User: What chemical problem does this site pose for a binder?

Expert: The target, a DUF5130 family protein from Actinospica (possibly one domain of it), presents strands and helices where greasy side chains lie among charged and polar ones. A binder must cover the former without stranding the latter. All structures and binding effects here are computed and would need confirming by experiment.

User: The target sequence is: MAPGEATVIESAQIQRAIKIAEKRTGLNWSVFVGDLGAEPRAEALARHGALGPAAAESVLLAVDPAKHRLEIVTGSRARKRLDDRSCALAAASMAGTFAVRDLDGGIARGILALVEHVRRG

The starting nanobody is: QVQLVESGGGSVQAGGSLRLSCAASGRTSSIYAMAWFRQAPGKERENVAVINWGGGSTYYAESVKGRFTISRDNAKNTVYLQMNSLKPEDTAVYYCAALLEITSRLRDPALYAYWGQGTQVTVSS

Here is the predicted structure of the unmutated complex.
């Protein structure tokens, strides 16, 4: 069983990072780990939209570990505080960790790095 | 896409029991949590119970602790709500819902992307 292909649904590291991020920023943070299909950006956008009324203030990290794909989607209000350049830099840093056996830690560190770039409104 | 179908609702006398089922189909491999919510007439929809899909950890509203049990059948992608010692206050439409993202807000209905159509539970005095 290859590392990083297992679901991380019960990951304590990711859950802790999300709680820290929500407390520090007031934004909603969520992570999807799984198959993003052939069009990962479109899939990530659809999943972000499906977050319902909270989507505008939400940051979604969508990770496809088997295909080494990562998408970060910010809602319309979240984007005013966390710009696309910061998300792109975090995504590039996180992509560098997909070849190692610490996917949970990489995602958690990526979240915490993004938090440092969130403007206080 | 995920489809959710509830069953098992009905009418029962106070003190009785019912078991609700929610069958999930479609892209179910990425479900993080399943939950039961309920809504009585004129009231807001409220969380009743949550189960994490992978590890099976459970959470319950205080009003149902000790009386209701949420469980899952991994092979059937089905979640159950066993409701014992039912009270007239439990009367509501019960909804199954699926959450596909890891989040700390497991009880917030706004974060659940997929919902069943609901099943009526009525508890008579």
């Amino acid at each position: 069983m290859a590392p990083g292909e297992a679901t991380v649904i019960e990951s304590a590291q990711i859950q802790r990072a999300i709680k820290i991020a929500e407390k520090r920023t007031g934004l909603n943070w969520s992570v999807f780990v799984g198959d993003l299909g052939a069009e990962p950006r479109a899939e990530a956008l659809a999943r972000h939209g499906a977050l319902g009324p909270a989507a505008a203030e939400s940051v979604l990290l969508a990770v496809d570990p088997a295909k080494h794909r990562l998408e970060i989607v910010t809602g319309s209000r979240a984007r005013k505080r966390l710009d696309d350049r910061s998300c792109a830099l975090a995504a590039a840093s996180m992509a560098g960790t997909f070849a190692v056996r610490d996917l949970d830690g990489g995602i958690a560190r990526g979240i915490l790095a993004l938090v440092e770039h969130v403007r206080r409104g | 896409q995920v489809q959710l179908v509830e069953s098992g609702g009905g009418s029962v006398q106070a003190g009785g029991s019912l078991r609700l089922s929610c069958a999930a189909s479609g892209r179910t491999s990425s479900i993080y949590a399943m939950a039961w919510f309920r809504q009585a007439p004129g009231k807001e929809r409220e969380n009743v119970a949550v189960i994490n899909w992978g590890g099976g950890s459970t959470y319950y509203a205080e009003s149902v602790k000790g009386r209701f049990t949420i469980s899952r059948d991994n092979a059937k992608n089905t979640v159950y709500l066993q409701m014992n010692s039912l009270k007239p206050e439990d009367t509501a439409v019960y909804y199954c819902a699926a959450l596909l993202e890891i989040t700390s807000r497991l009880r917030d209905p706004a974060l659940y992307a997929y919902w069943g159509q609901g099943t009526q539970v009525t508890v008579s005095s």

Numbering runs sequentially along each chain, without an antibody scheme. What does S104K do in the binder's CDR3 loop?

Expert: It is expected to hurt. Ser104 hydrogen-bonds to the target's Glu22 and rests against Lys19, whereas the variant has no reliable placement. Lysine may be too long here, or repelled by Lys19.

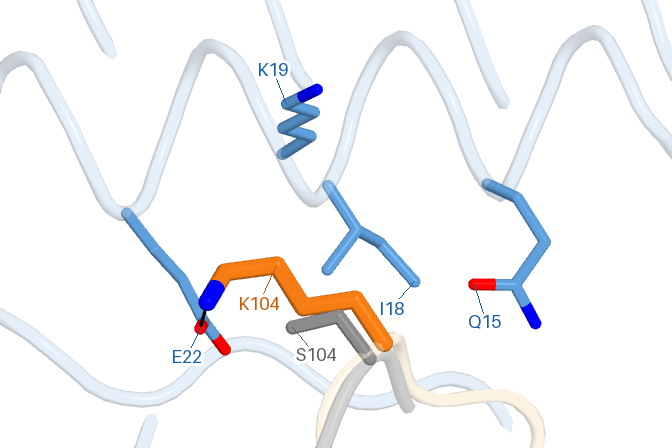
S104K near target Lys19 and Glu22, with the old side chain gray, the new one orange and target residues blue. These views use one predicted model apiece and draw its polar contacts as dashes; the discussion ignores those that don't recur across predictions.

User: And I102T, in the same loop?

Expert: The predicted effect is negative. Ile102 nestles among the target's Val8, Ile9, Ile14, Ile18 and Val31, and its backbone hydrogen-bonds to that of Val31. Threonine leaves the docking uncertain, plausibly because it is smaller and brings a hydroxyl into a greasy patch.

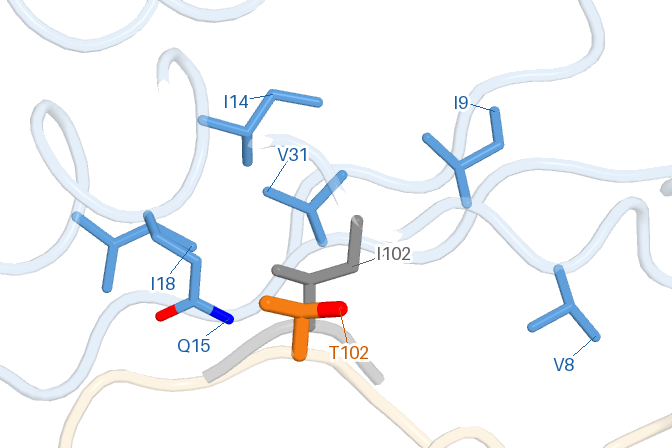
I102T amid target Val8, Ile9, Ile14, Ile18 and Val31.

User: What about G55D+R105Y?

Expert: The pair comes out behind in the prediction. In CDR2, the Gly55 backbone hydrogen-bonds to the target's Glu10, while Arg105 in CDR3 grazes Glu22, Asn28 and Ala54. The variant's position is unclear. Both replacements make the binder more negative near glutamates, but neither can be singled out.

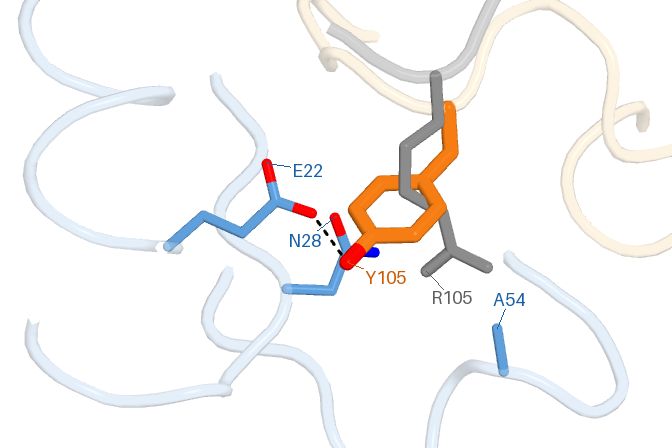
R105Y near target Glu22, Asn28 and Ala54.

User: How does I102P fare?

Expert: It is expected to hurt badly. No dependable arrangement emerges. Proline lacks an amide hydrogen and constrains the backbone, so it probably disrupts the pairing with the target's Val31 besides filling less of the patch.

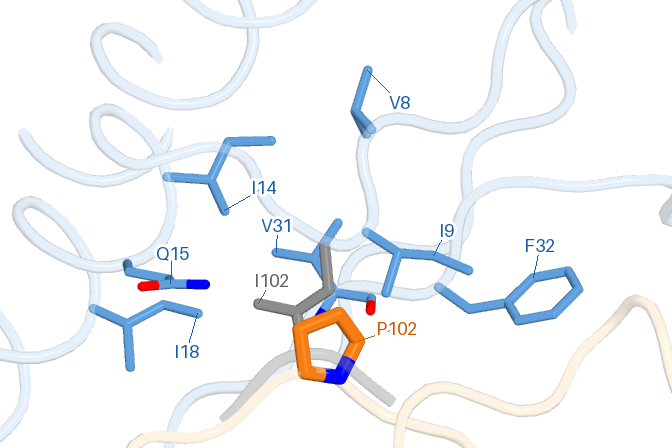
I102P laid onto the earlier design's pose, near target Ile14, Ile18 and Val31.

User: And R105Q?

Expert: This is expected to hurt, and the docking becomes uncertain. Although Arg105 only brushes the target, its positive charge may complement Glu22 there in a way neutral glutamine cannot.

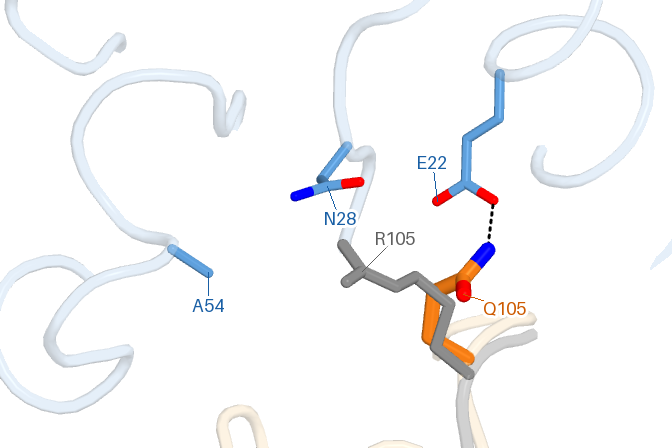
R105Q beside target Glu22, Asn28 and Ala54.

User: What happens with N52Y+R105L?

Expert: The predicted effect is negative. Asn52, in CDR2, just reaches the target's Glu10, and the variant finds no trustworthy fit. Losing the arginine's charge could again matter, though the bulky tyrosine may contribute.

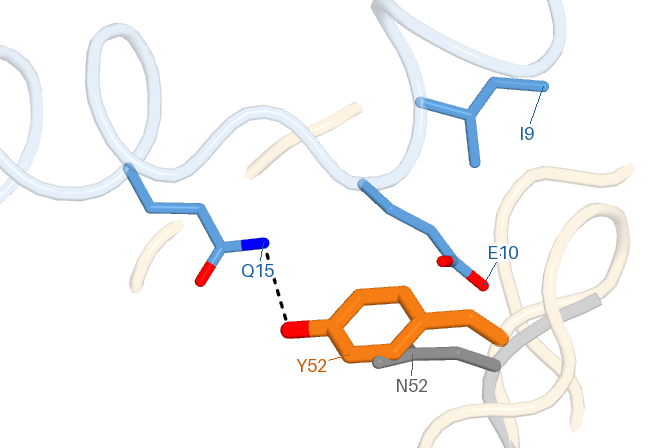
N52Y near target Ile9, Glu10 and Gln15.

User: What does I102L do?

Expert: Leucine comes out behind in the prediction, with no well-defined placement. It is about as greasy as isoleucine but branches farther from the backbone, which suggests that the patch around the target's Val31 selects for shape too.

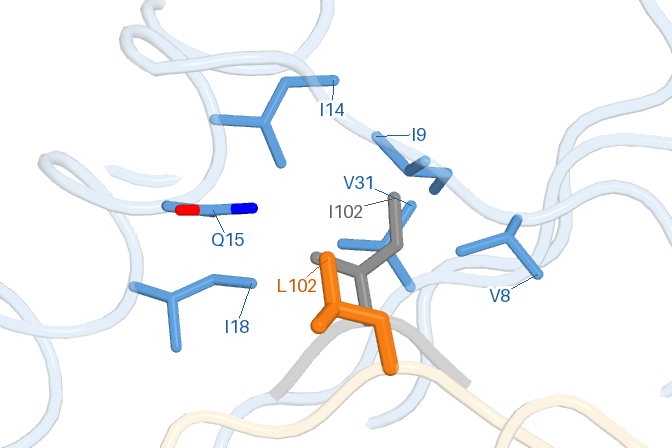
I102L among target Ile9, Ile14, Ile18 and Val31.

User: And S30N+L111Y?

Expert: Together they are expected to help, and they enter the working design. In CDR1, Asn30 lies against the target's Phe32 as serine did. In CDR3, Leu111 only skimmed Leu51 and Ala54, whereas Tyr111 leans on Leu51 and hydrogen-bonds to Asn28. A ring with a polar tip seems suited to that mixed surface, but the round cannot divide the credit.

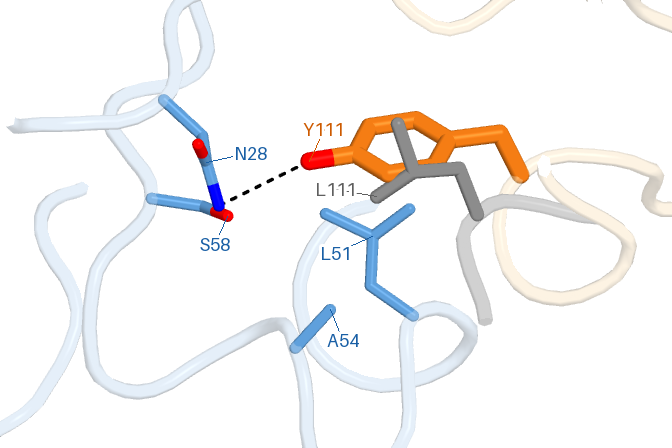
L111Y with target Asn28, Leu51, Ala54 and Ser58.

User: What about I102P+R105F?

Expert: The predicted effect is strongly negative. In the working design, Ile102 touches the target's Ile14, Gln15 and Val31 and retains its backbone bond, while Arg105 hydrogen-bonds to Asn28. The variant cannot be placed reliably. Proline was damaging alone, so phenylalanine's share is unknown.

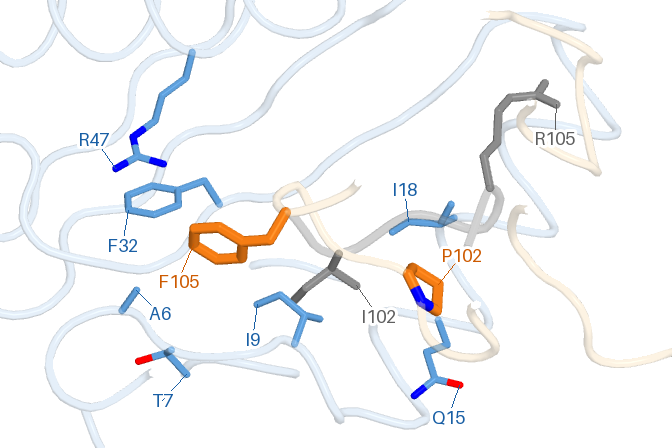
I102P+R105F, with target Ile9, Gln15, Ile18, Phe32 and Arg47.

User: And L100N+I102D+S104V, all in CDR3?

Expert: The trio comes out far behind in the prediction, and its docking is unresolved. Leu100 had covered the target's Phe32, Ile102 the greasy patch, and Ser104 had bonded to Glu22. Burying aspartate is probably costly, but asparagine also offers less nonpolar surface and valine has no hydroxyl.

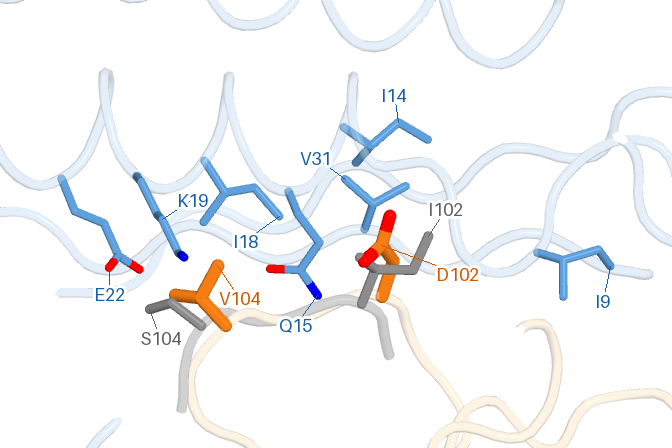
I102D+S104V laid onto the earlier design's pose, near target Ile14, Ile18, Glu22 and Val31.

User: How does E101L fare in that loop?

Expert: It is expected to help and is carried forward. Glu101 hydrogen-bonded to the target's Ser30; leucine instead lies against both Ser30 and Phe32. Covering this strand with hydrocarbon apparently outweighs losing that bond and the contact between the binder's Asn52 and the target's Glu10.

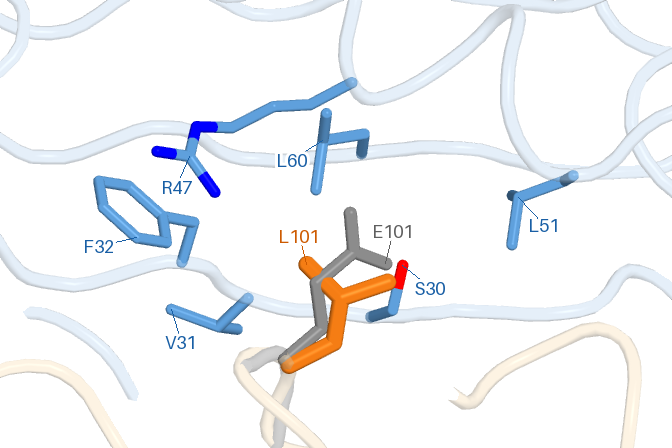
E101L beside target Ser30, Val31 and Phe32.

User: And G55T?

Expert: Threonine comes out ahead in the prediction and joins the working design. Gly55 grazed the target's Glu10, and Thr55 has no lasting contact. Elsewhere, the binder's Asn30 gains a hydrogen bond to the Val33 backbone, Tyr111 gains one to Ser58, and Ile102 reaches Val8. The benefit may be indirect, through loop shape.

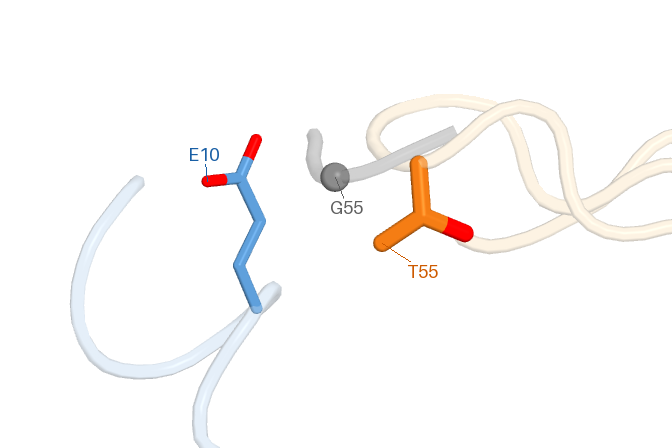
G55T near target Glu10.

User: What does N52K do?

Expert: The prediction is essentially unchanged, so it is not kept. Asn52 has no persistent contact by now, and lysine only brushes the target's Gln15, presumably too lightly to matter.

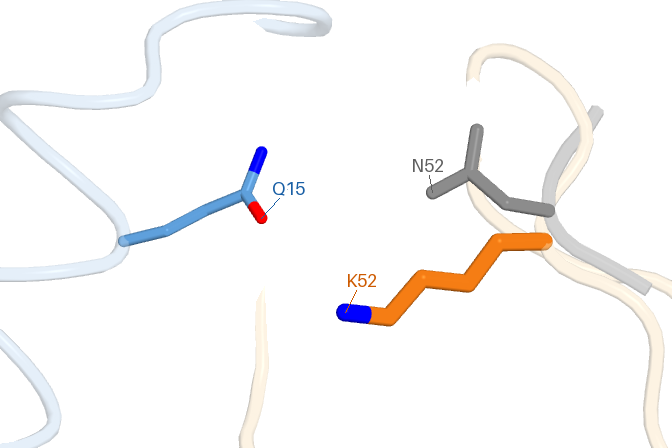
N52K near target Gln15.

User: And Y32V+L100P+L101Y?

Expert: The combination is expected to hurt. In CDR1, valine gives up Tyr32's light touch on the target's Ile9 and Gln15. Pro100 still meets Phe32, while Tyr101 keeps Phe32 and trades Ser30 for Arg47 and Leu60. The binder's Ile102 loses Ile9, and Tyr111 its bond to Ser58. Reaching farther at one position may unsettle others, though no single cause is isolated.

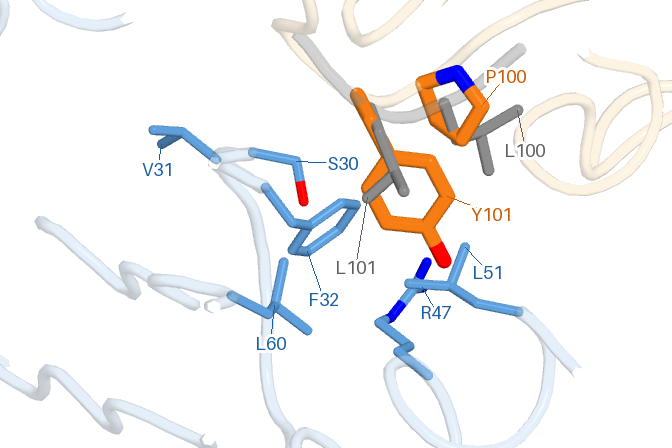
L101Y+L100P near target Ser30, Phe32, Arg47 and Leu60.

User: What about L101V?

Expert: Valine comes out far behind in the prediction. It keeps leucine's contacts with the target's Ser30 and Phe32 and adds Val31, but the binder shifts. Its Asn30 swaps the Val33 bond for contact with Phe32, Tyr32 bonds to Ser11, and Ile102 leaves Val8 and Ile9 for Ser11. The shorter, beta-branched side chain may seat the loop poorly.

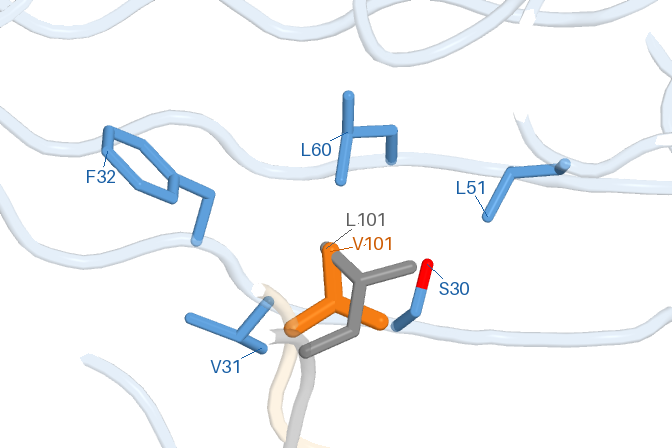
L101V beside target Ser30, Val31 and Phe32.

User: And N30S+L101Y+S104W?

Expert: The predicted effect is heavily negative, with no credible placement. The replacements remove the asparagine that bonds to the target's Val33, the leucine on Ser30 and Phe32, and the serine that bonds to Glu22. Two large rings may crowd the interface, but their separate effects are unknown.

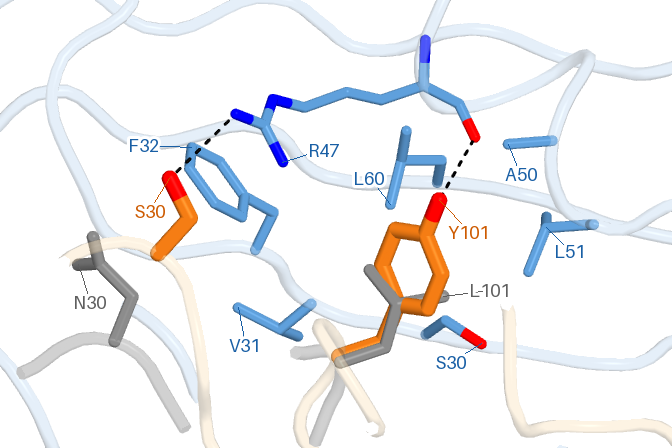
L101Y+N30S near target Ser30, Phe32, Arg47 and Leu51.

User: How does N52K+L99A+L100E fare?

Expert: It is expected to help and becomes the working design. Glu100 keeps leucine's contact with the target's Phe32 and adds a salt bridge to Arg47, while Lys52 now hydrogen-bonds to Gln15. CDR3 position 99 has no stable contact before or after. The binder's Arg105 settles against Asn28 and Asn30 against Phe32, while the Val33 bond and Ile102's contacts with Val8 and Ile9 go. The salt bridge is a plausible contributor, but the gain belongs to the set.

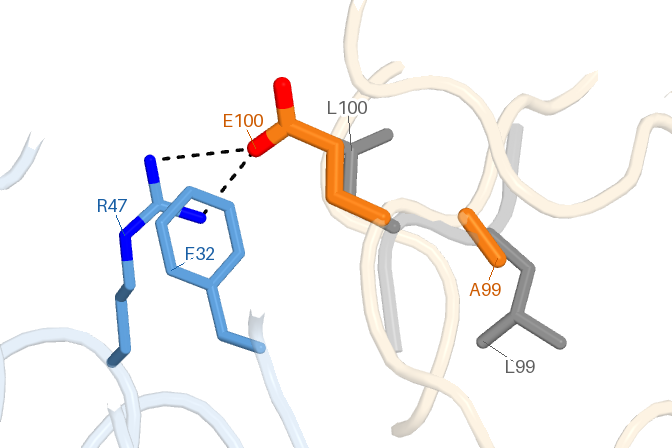
L100E+L99A, with target Phe32 and Arg47.

User: And E100P?

Expert: Proline comes out behind in the prediction. It still touches the target's Phe32 but loses the salt bridge to Arg47. That supports a role for the charge, although backbone stiffening could also matter.

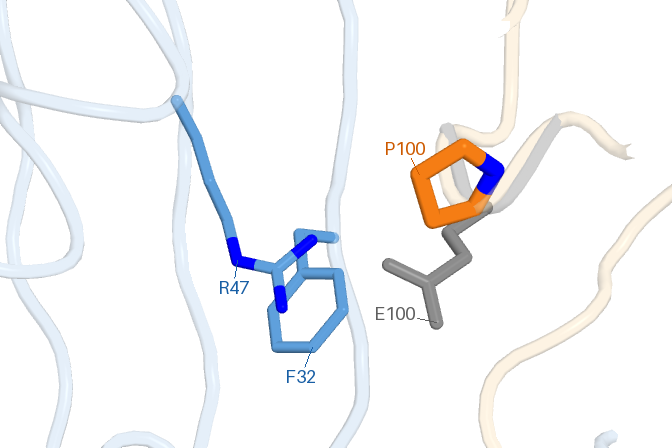
E100P beside target Phe32 and Arg47.

User: Which design is best overall?

Expert: The one carrying S30N+N52K+G55T+L99A+L100E+E101L+L111Y comes out far ahead of the start in the prediction, with a confidently modelled interface. Its sequence is: QVQLVESGGGSVQAGGSLRLSCAASGRTSNIYAMAWFRQAPGKERENVAVIKWGTGSTYYAESVKGRFTISRDNAKNTVYLQMNSLKPEDTAVYYCAAAELITSRLRDPAYYAYWGQGTQVTVSS

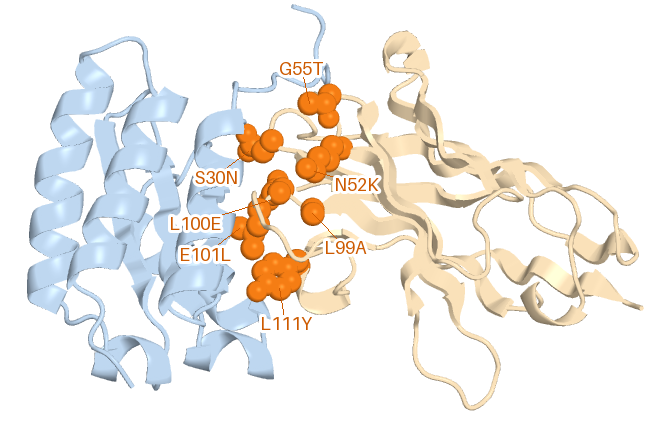
The final complex, target pale blue and binder pale orange, with side chains that differ from the start as orange spheres.

User: What does this target want from a binder?

Expert: The predictions favor a CDR3 with a closely fitted greasy center and polar partners around it. The binder's Ile102 sits against Ile14 and Val31 and pairs with the Val31 backbone, while Leu101 covers the target's Ser30 and Phe32. Glu100 lays its stem on Phe32 and its charge by Arg47. Small, polar Ser104 and positive Arg105 both engage Glu22, with the arginine also bonding to Asn28, and Tyr111 rests on Leu51.

From the other loops, the binder's Tyr32 and Lys52 hydrogen-bond to Gln15, Asn30 touches Phe32, and Arg27 forms a salt bridge with Asp35. Threonine is favored over glycine at 55 despite making no lasting contact.

The predictions disfavor proline at 100 or 102, valine at 101, lysine at 104 and loss of the charge at 105. At 102, even threonine and leucine fall short, so similar size or greasiness is not enough.